User: The target is a DUF2442 domain-containing protein from Paenibacillus.

Target sequence: MNELRAVAIGPDRTEIVVGFGTNEELAAWYRSEVEVSEEEWADYTVSDFPLDKKLEWEDAGEMTLRELVADCSDFPIIAGWED

Starting nanobody: QVQLQESGGGLVQPGGSLRLSCAASGFTSRIFGMRWYRQAPGEEREFVAFIKFSGDTTNYADSVKGRFTISRDNGKNTLYLQMNSLKPEDTAVYFCVARVAYGRDSWGQGTQVTVSS

Computed backbone of the complex, before any changes:
């Protein structure tokens, strides 16, 4: 059973991908969506990001990432970034 | 691709009201929320209001709280900004903004609001 989850992807400024599946599956989707070259990818990391932690989101205010993306019906998505 | 077209701007006296509309097309299930921003001459763009795509959560800049109301229709294709108790300081070009994904905003062309006696 796959649960909705989020991963932070990137070298410095990470983009937050929300979706179903493994880190590898979400990363593969991200690579095709953003067209990251093989050379660039060598420096990227993929790490878990909390769906249910209350955080401040630009313009939207304080809520969980799960709440922020609750309107979406198609996944994966790029939902934000982390500095 | 999301396309946005604002309307409803114009000239209004202080204390007056105006309702802006934003017609949106090309929406996908990847839209998180919609926003109004404004830009006065010689100033940076300024956040005005946010609404989640579902319409159930809103947020406002302090300068407009209690005076402006963001809303959207049941079809999720039109965004509104009701502006009451307008002040000269509200004079700006108002932009409708849809965030397809973070860092991937779609902006309208803007509609001019002028508050002057």
């Amino acid at each position: 059973m796959n649960e909705l989850r989020a991963v932070a992807i990137g070298p410095d400024r990470t983009e937050i991908v929300v979706g179903f599946g493994t880190n590898e599956e979400l990363a593969a989707w991200y690579r095709s969506e953003v067209e990251v070259s093989e050379e660039e990818w060598a420096d990227y990391t993929v790490s878990d990001f909390p769906l249910d932690k209350k955080l401040e989101w630009e313009d939207a205010g304080e809520m969980t990432l799960r709440e922020l993306v609750a309107d979406c019906s198609d996944f994966p998505i790029i939902a934000g970034w982390e500095d | 691709q999301v396309q946005l077209q604002e309307s409803g701007g114009g000239l209004v006296q202080p204390g007056g009201s105006l309702r802006l509309s934003c017609a949106a097309s090309g929406f996908t299930s990847r839209i998180f929320g919609m926003r109004w921003y404004r830009q006065a001459p010689g100033e940076e763009r300024e956040f005005v209001a946010f609404i989640k795509f579902s319409g159930d959560t809103t947020n406002y800049a302090d300068s407009v709280k209690g005076r402006f109301t963001i809303s959207r229709d049941n079809g999720k294709n039109t965004l509104y900004l009701q502006m009451n108790s307008l002040k000269p300081e509200d004079t700006a070009v108002y932009f409708c903004v849809a965030r397809v994904a973070y860092g991937r905003d779609s902006w309208g062309q803007g509609t001019q609001v002028t508050v002057s006696s």

Advisor: Every structure and binding outcome here is a computed prediction, and none has been measured.

User: The first step is R30S, numbering sequentially along each chain. The binder's Arg30, in CDR1, rests against the target's Ile77. What happens?

Advisor: The variant is predicted to bind more tightly and becomes the baseline. Ser30 finds no lasting partner, but neighboring Ile31 now meets the target's Cys72 and Ile77, while Phe32 leaves Val69 and Cys72. Removing the long arginine may let the loop resettle.

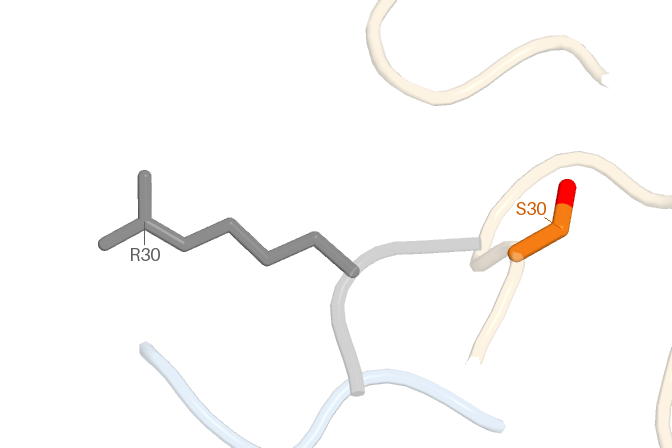
R30S, with the old side chain gray and the new orange; target residues, blue in these close-ups, are too distant to appear. Only one of the repeated predictions is pictured each time, with dashes for its possible hydrogen bonds; only those that persist from model to model count as bonds in the text.

User: What about F32L? The binder's Phe32 now touches the target's Leu68 and Ala79.

Advisor: It scores above the baseline and is kept. Leu32 nestles among the target's Val69, Cys72, Ile77 and Ala79, suggesting that this hydrophobic patch suits leucine better than a rigid ring. Ile31 loses its contacts, but the binder's Ala101 reaches Ile77, and Ser29 and Ser30 gain hydrogen bonds to the target's Ser73 and Asp74, respectively.

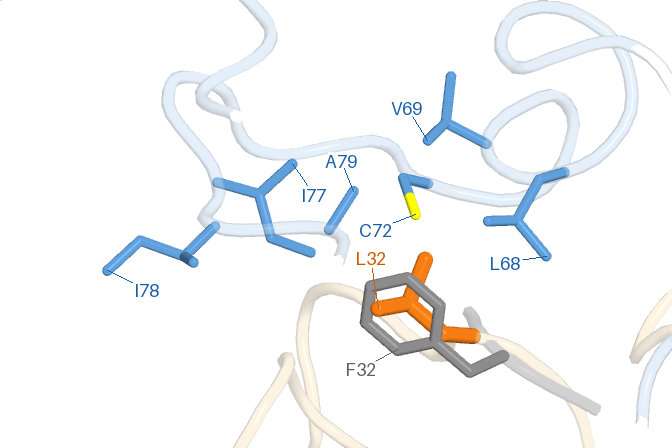
F32L amid the target's Leu68, Val69, Cys72, Ile77, Ile78 and Ala79.

User: In CDR3, Ala101 lies against the target's Ile77. How does A101P do?

Advisor: Predicted binding is weaker, so alanine stays. Pro101 only grazes the target's Ile78, Leu32 loses Ile77, and Ser29 loses its backbone-to-backbone bond with Ser73. Proline's ring may fit poorly beside this target strand.

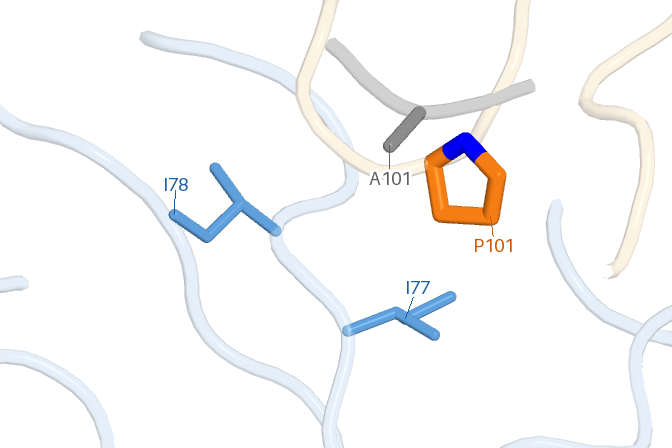
A101P beside the target's Ile77 and Ile78.

User: Lys52, in CDR2, hydrogen-bonds to the backbone of the target's Glu67. What does K52S do?

Advisor: The swap scores below the baseline and is dropped. Ser52 holds nothing steadily, and the binder's Phe53 loses its backbone bond to Asp71, although Thr57 picks up the target's Met63. Serine is probably too short to reach the target's helix.

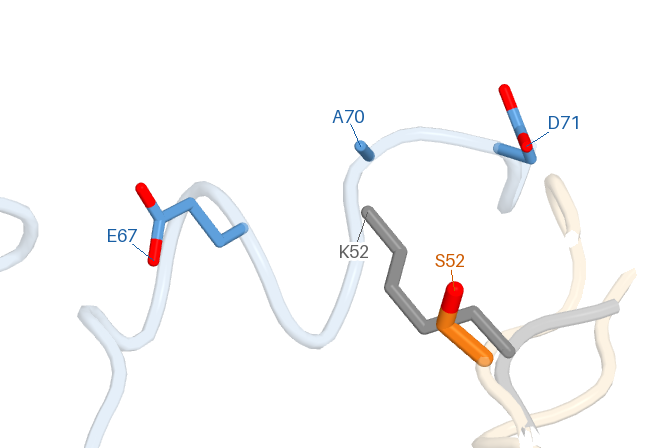
K52S near the target's Glu67, Ala70 and Asp71.

User: And A101S, replacing the alanine that touches the target's Ile77?

Advisor: It scores about level, and the baseline keeps alanine. Ser101 hydrogen-bonds to the target's Ile78 backbone, and the binder's Arg104 pairs with Glu33. However, Leu32 loses Val69 and Ser29 its backbone-to-backbone bond with Ser73, so gains and losses may cancel.

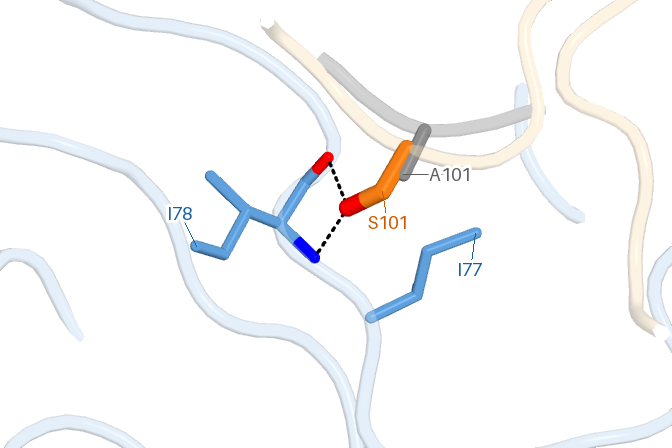
A101S with the target's Ile77 and Ile78.

User: The binder's Arg35 lies against the target's Asp59 and forms a salt bridge with it. How does R35K fare?

Advisor: It is predicted to bind much more weakly and is set aside. Lys35 keeps both interactions, so charge alone seems insufficient. Elsewhere, the binder's Arg99 loses its salt bridge to Glu58 and CDR1 loosens at Ser73 and Ile77, though these changes don't clearly explain so large a drop.

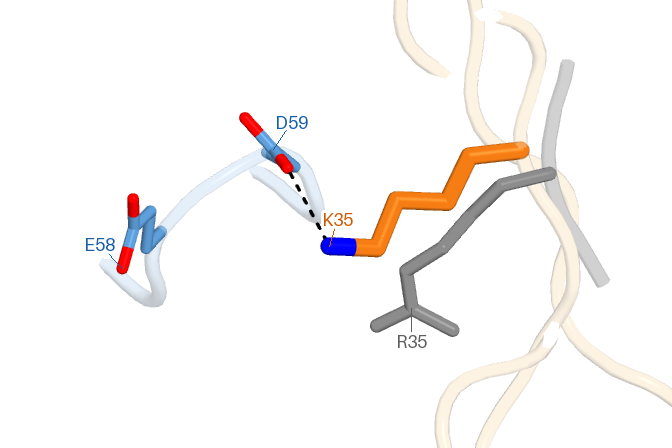
R35K next to the target's Glu58 and Asp59.

User: Phe53, in CDR2, touches the target's Asp71 and bonds to it through the backbone. What comes of F53H?

Advisor: This one scores below the baseline, which stands. His53 keeps both contacts, and the only loss is the backbone-to-backbone bond between the binder's Ser29 and the target's Ser73. The contacts offer little explanation.

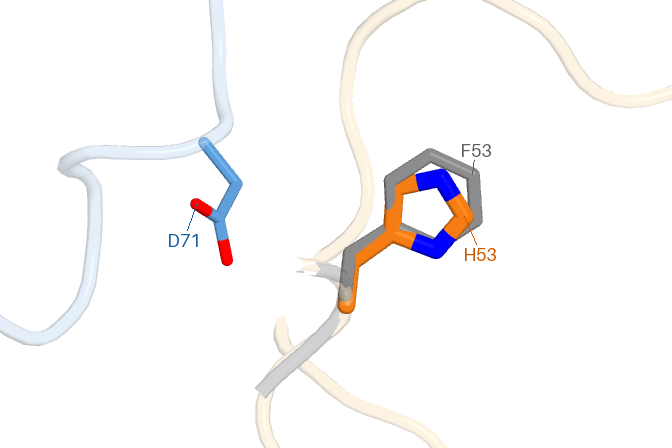
F53H beside the target's Asp71.

User: What if the alanine against the target's Ile77 becomes valine, A101V?

Advisor: Weaker binding is predicted, and alanine remains. Val101 still touches Ile77, but the binder's Leu32 loses both Val69 and Ile77. The branched side chain may crowd its CDR1 neighbor off the patch.

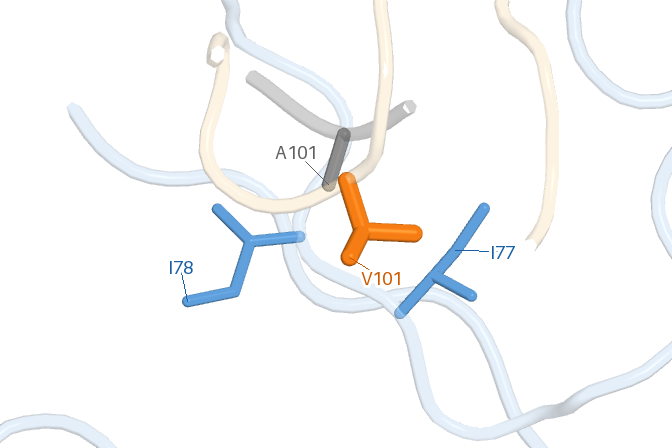
A101V against the target's Ile77 and Ile78.

User: This step combines S29Y, R35L, F53S and Y102R. Ser29 hydrogen-bonds to the target's Ser73 and Asp74, Arg35 pairs with Asp59, and Phe53 holds Asp71. Tyr102 lies along the target from Ile78 to Trp81, hydrogen-bonding at both ends. What is the result?

Advisor: The combination is predicted to bind more tightly, and all four swaps enter the baseline. Arg102 lies against the target's Trp29 and Glu33 and forms salt bridges with Glu33 and Asp74. Tyr29 only brushes Asp74, while Ser30 now bonds to Ser73 as well. Leu35 and Ser53 still touch Asp59 and Asp71, respectively, without the former salt bridge and backbone bond. A positive charge between acidic residues plausibly helps, but this step cannot credit any single swap.

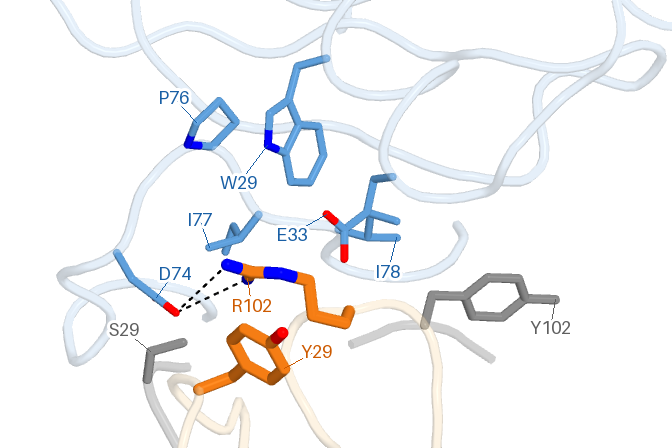
Y102R and S29Y with the target's Trp29, Glu33, Asp74, Pro76, Ile77 and Ile78.

User: What about L35G, F50S, T57N and A101L together? Leu35 touches the target's Asp59, Phe50 covers Asp59 and Ala60, and Thr57 skims Met63. Ala101 meets Ile77 and shares a backbone hydrogen bond with Ile78.

Advisor: The set scores far below the baseline and is discarded. The binder cannot be placed reliably, so there are no new contacts to read. Stripping side chains around Asp59 or adding bulk at 101 could each contribute.

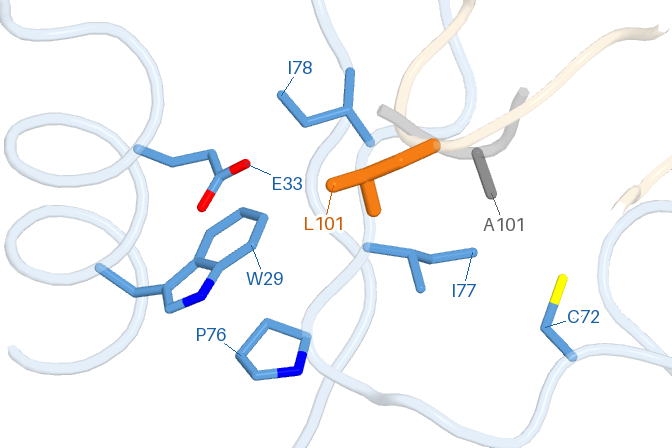
A101L overlaid on the baseline pose, near the target's Trp29, Glu33, Cys72, Pro76, Ile77 and Ile78.

User: Gly103, in CDR3, makes only glancing contact with the target's Glu15 and Ile78. How does G103L do?

Advisor: Predicted binding is far weaker, so glycine stays. Leu103 finds no stable partner, although Arg102 gains a backbone bond to the target's Ile78. The contacts don't account for the drop; perhaps the loop needs a backbone shape that glycine adopts easily.

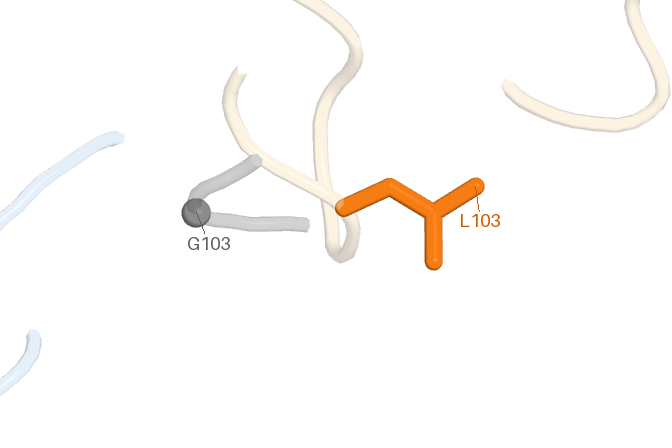
G103L, with no target residue near enough to be drawn.

User: Next come S30D, L32M, L35P and N59S. Ser30 touches the target's Cys72 and hydrogen-bonds to Ser73 and Asp74. Leu32 meets Leu68, Val69 and Ala79, and Leu35 meets Asp59. The binder's Asn59 bonds to the backbone of the target's Asp59 and touches Ala60. How do they fare?

Advisor: They score far below the baseline, and none is kept. No trustworthy binding arrangement emerges. Asp30 could be repelled by the target's Asp74, and proline could distort the binder at 35, but the effects cannot be separated here.

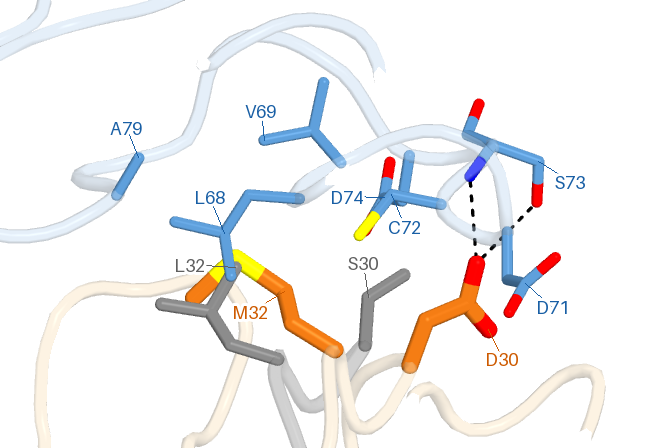
L32M and S30D with the target's Leu68, Val69, Asp71, Cys72, Ser73, Asp74 and Ala79.

User: And Y29P, I31P, L32I and F50I? Tyr29 and Ile31 lightly touch the target's Asp74 and Cys72, respectively. Leu32 sits on Leu68, Val69 and Ala79, and Phe50 on Asp59 and Ala60.

Advisor: This variant is expected to bind much more weakly, leaving the baseline unchanged. Its position on the target is uncertain. Two prolines might bend CDR1 out of shape, though either isoleucine could also be responsible.

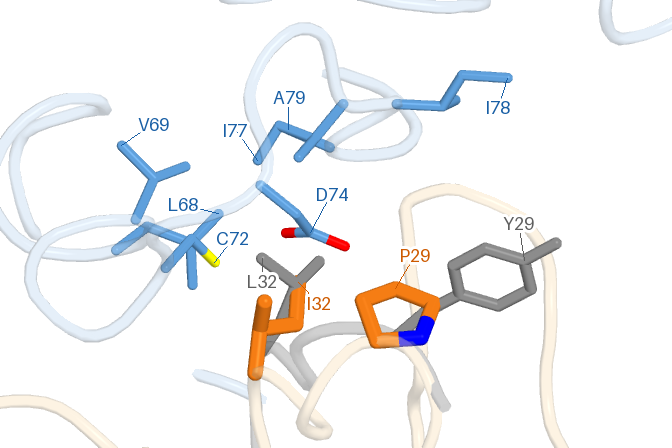
L32I and Y29P overlaid on the baseline pose, near the target's Leu68, Val69, Cys72, Asp74, Ile77, Ile78 and Ala79.

User: Thr57, in CDR2, just reaches the target's Met63. What does T57I change?

Advisor: Predicted binding is essentially unchanged, and threonine is retained. Ile57 makes fuller contact with Met63, but this spot may be too peripheral for that to matter.

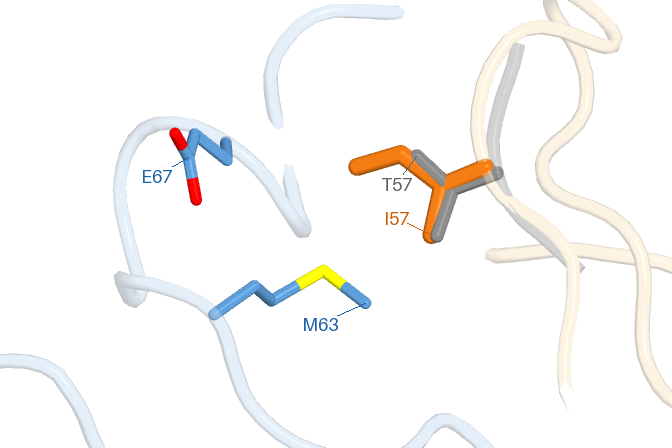
T57I beside the target's Met63 and Glu67.

User: Arg102 rests on the target's Trp29 and Glu33, with salt bridges to Glu33 and Asp74. What happens with R102H?

Advisor: Histidine scores below the baseline and is not adopted. It still touches Trp29 and Glu33 and hydrogen-bonds to the latter, but the salt bridges are gone. Being shorter and mostly uncharged, it probably cannot link these acidic residues.

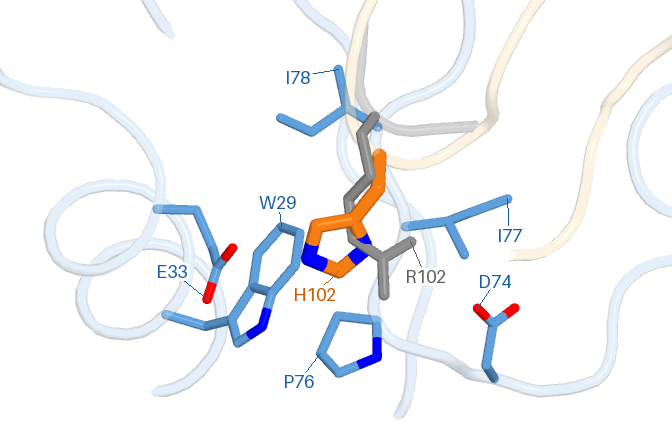
R102H among the target's Trp29, Glu33, Asp74, Pro76, Ile77 and Ile78.

User: How about R102E, at the same arginine bridging the target's Glu33 and Asp74?

Advisor: Binding is predicted to be far weaker, so arginine stays. Glu102 shifts to the target's Trp57 and Glu58, close to a like charge, and makes backbone bonds with Ala79 and Trp81. The binder's Ala101 loses Ile77 and Ile78. Repulsion from the original acidic site likely displaces the loop.

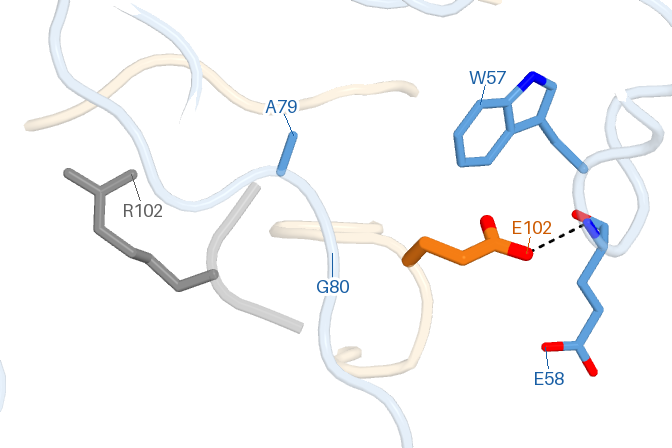
R102E with the target's Trp57, Glu58, Ala79 and Gly80.

User: Consider I31T, N59H, A101E and R102T. Ile31 brushes the target's Cys72, and the binder's Asn59 contacts Asp59 and Ala60. Ala101 holds Ile77 and Ile78, while Arg102 engages Trp29, Glu33 and Asp74. What follows?

Advisor: The group scores far below the baseline and is dropped. Thr31 still brushes Cys72, and His59 spans the target's Asp59 to Gly61 without asparagine's hydrogen bond. Glu101 only grazes Ile78, and Thr102 moves to Gly80. The binder's Leu35, Tyr37 and Arg99 each lose an interaction with Asp59. Losing Arg102 probably contributes, given the single swaps there, but may not be the whole cause.

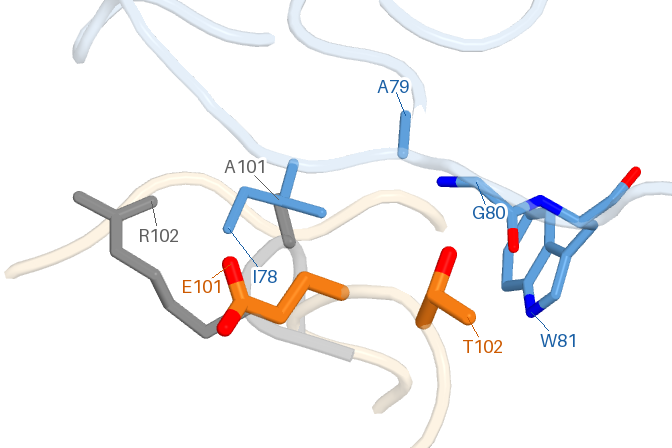
R102T and A101E near the target's Ile78, Ala79, Gly80 and Trp81.

User: What does A101I do? Ala101 touches the target's Ile77 and pairs with Ile78 through the backbone.

Advisor: The prediction is much weaker binding, and alanine is kept. Ile101 still touches Ile77, but the backbone bond disappears, as does Arg102's salt bridge to Asp74. Together with valine, proline and serine, this suggests that only a small side chain fits well here.

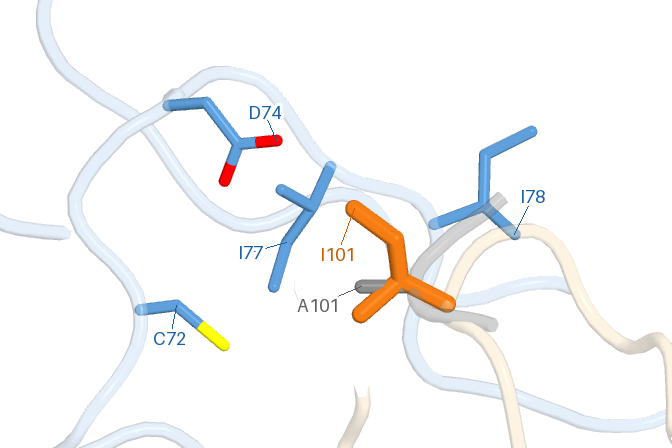
A101I with the target's Cys72, Asp74, Ile77 and Ile78.

User: And L35P alone, where the binder's Leu35 touches the target's Asp59?

Advisor: It scores far below the baseline, so leucine remains. Pro35 still touches Asp59, and Arg99 gains contact with the target's Glu58, which leaves the drop unexplained. Proline lacks a backbone NH and may disturb the binder's own strand.

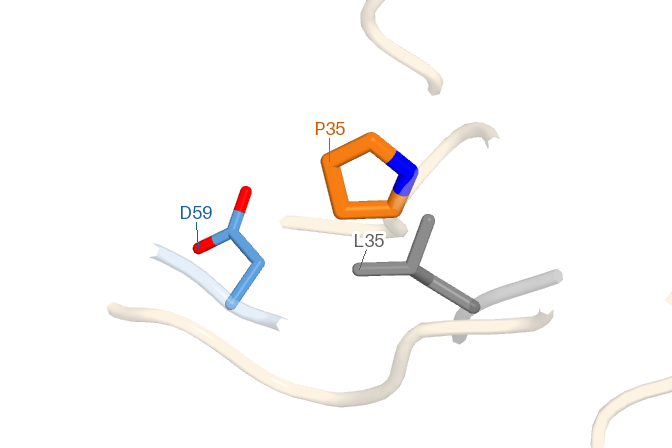
L35P beside the target's Asp59.

User: Which design comes out best, and what does this target want?

Advisor: The best carries S29Y, R30S, F32L, R35L, F53S and Y102R. It is predicted to bind far more tightly than the start, with a confidently modelled interface.

Final sequence: QVQLQESGGGLVQPGGSLRLSCAASGFTYSILGMLWYRQAPGEEREFVAFIKSSGDTTNYADSVKGRFTISRDNGKNTLYLQMNSLKPEDTAVYFCVARVARGRDSWGQGTQVTVSS

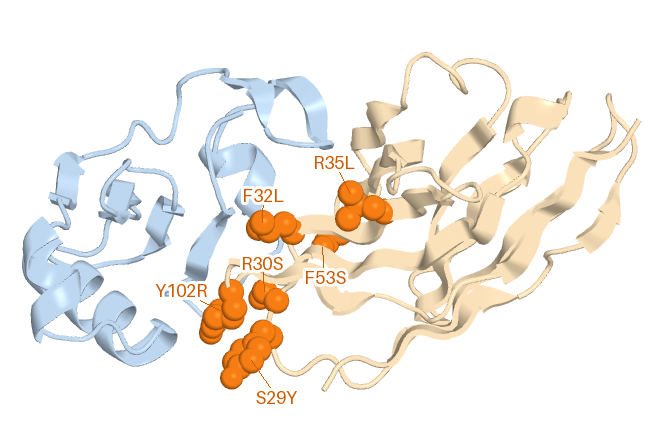
The final complex, with the target pale blue, the binder pale orange and the side chains that differ from the start as orange spheres.

In CDR3, the predictions favor a long, positive side chain at 102, reaching the target's Glu33 and Asp74 beside Trp29. They favor a small residue at 101, where the backbone pairs with Ile78, and glycine at 103. In CDR1, they favor serine at 30, bonding to the target's Ser73 and Asp74, and leucine at 32 on the hydrophobic patch of Leu68, Val69 and Ala79.

In CDR2, Lys52's reach to the target's Glu67 backbone appears useful, while Ser53 and Ser54 meet Asp71. The target's Asp59 is surrounded by the binder's Leu35, Tyr37, Phe47, Phe50, Asn59 and Arg99, though most of these are not tested singly.

The predictions disfavor histidine and especially glutamate at 102, branched side chains or proline at 101, leucine at 103, lysine or proline at 35, serine at 52 and histidine at 53. Extra hydrophobic contact at 57 brings no predicted gain.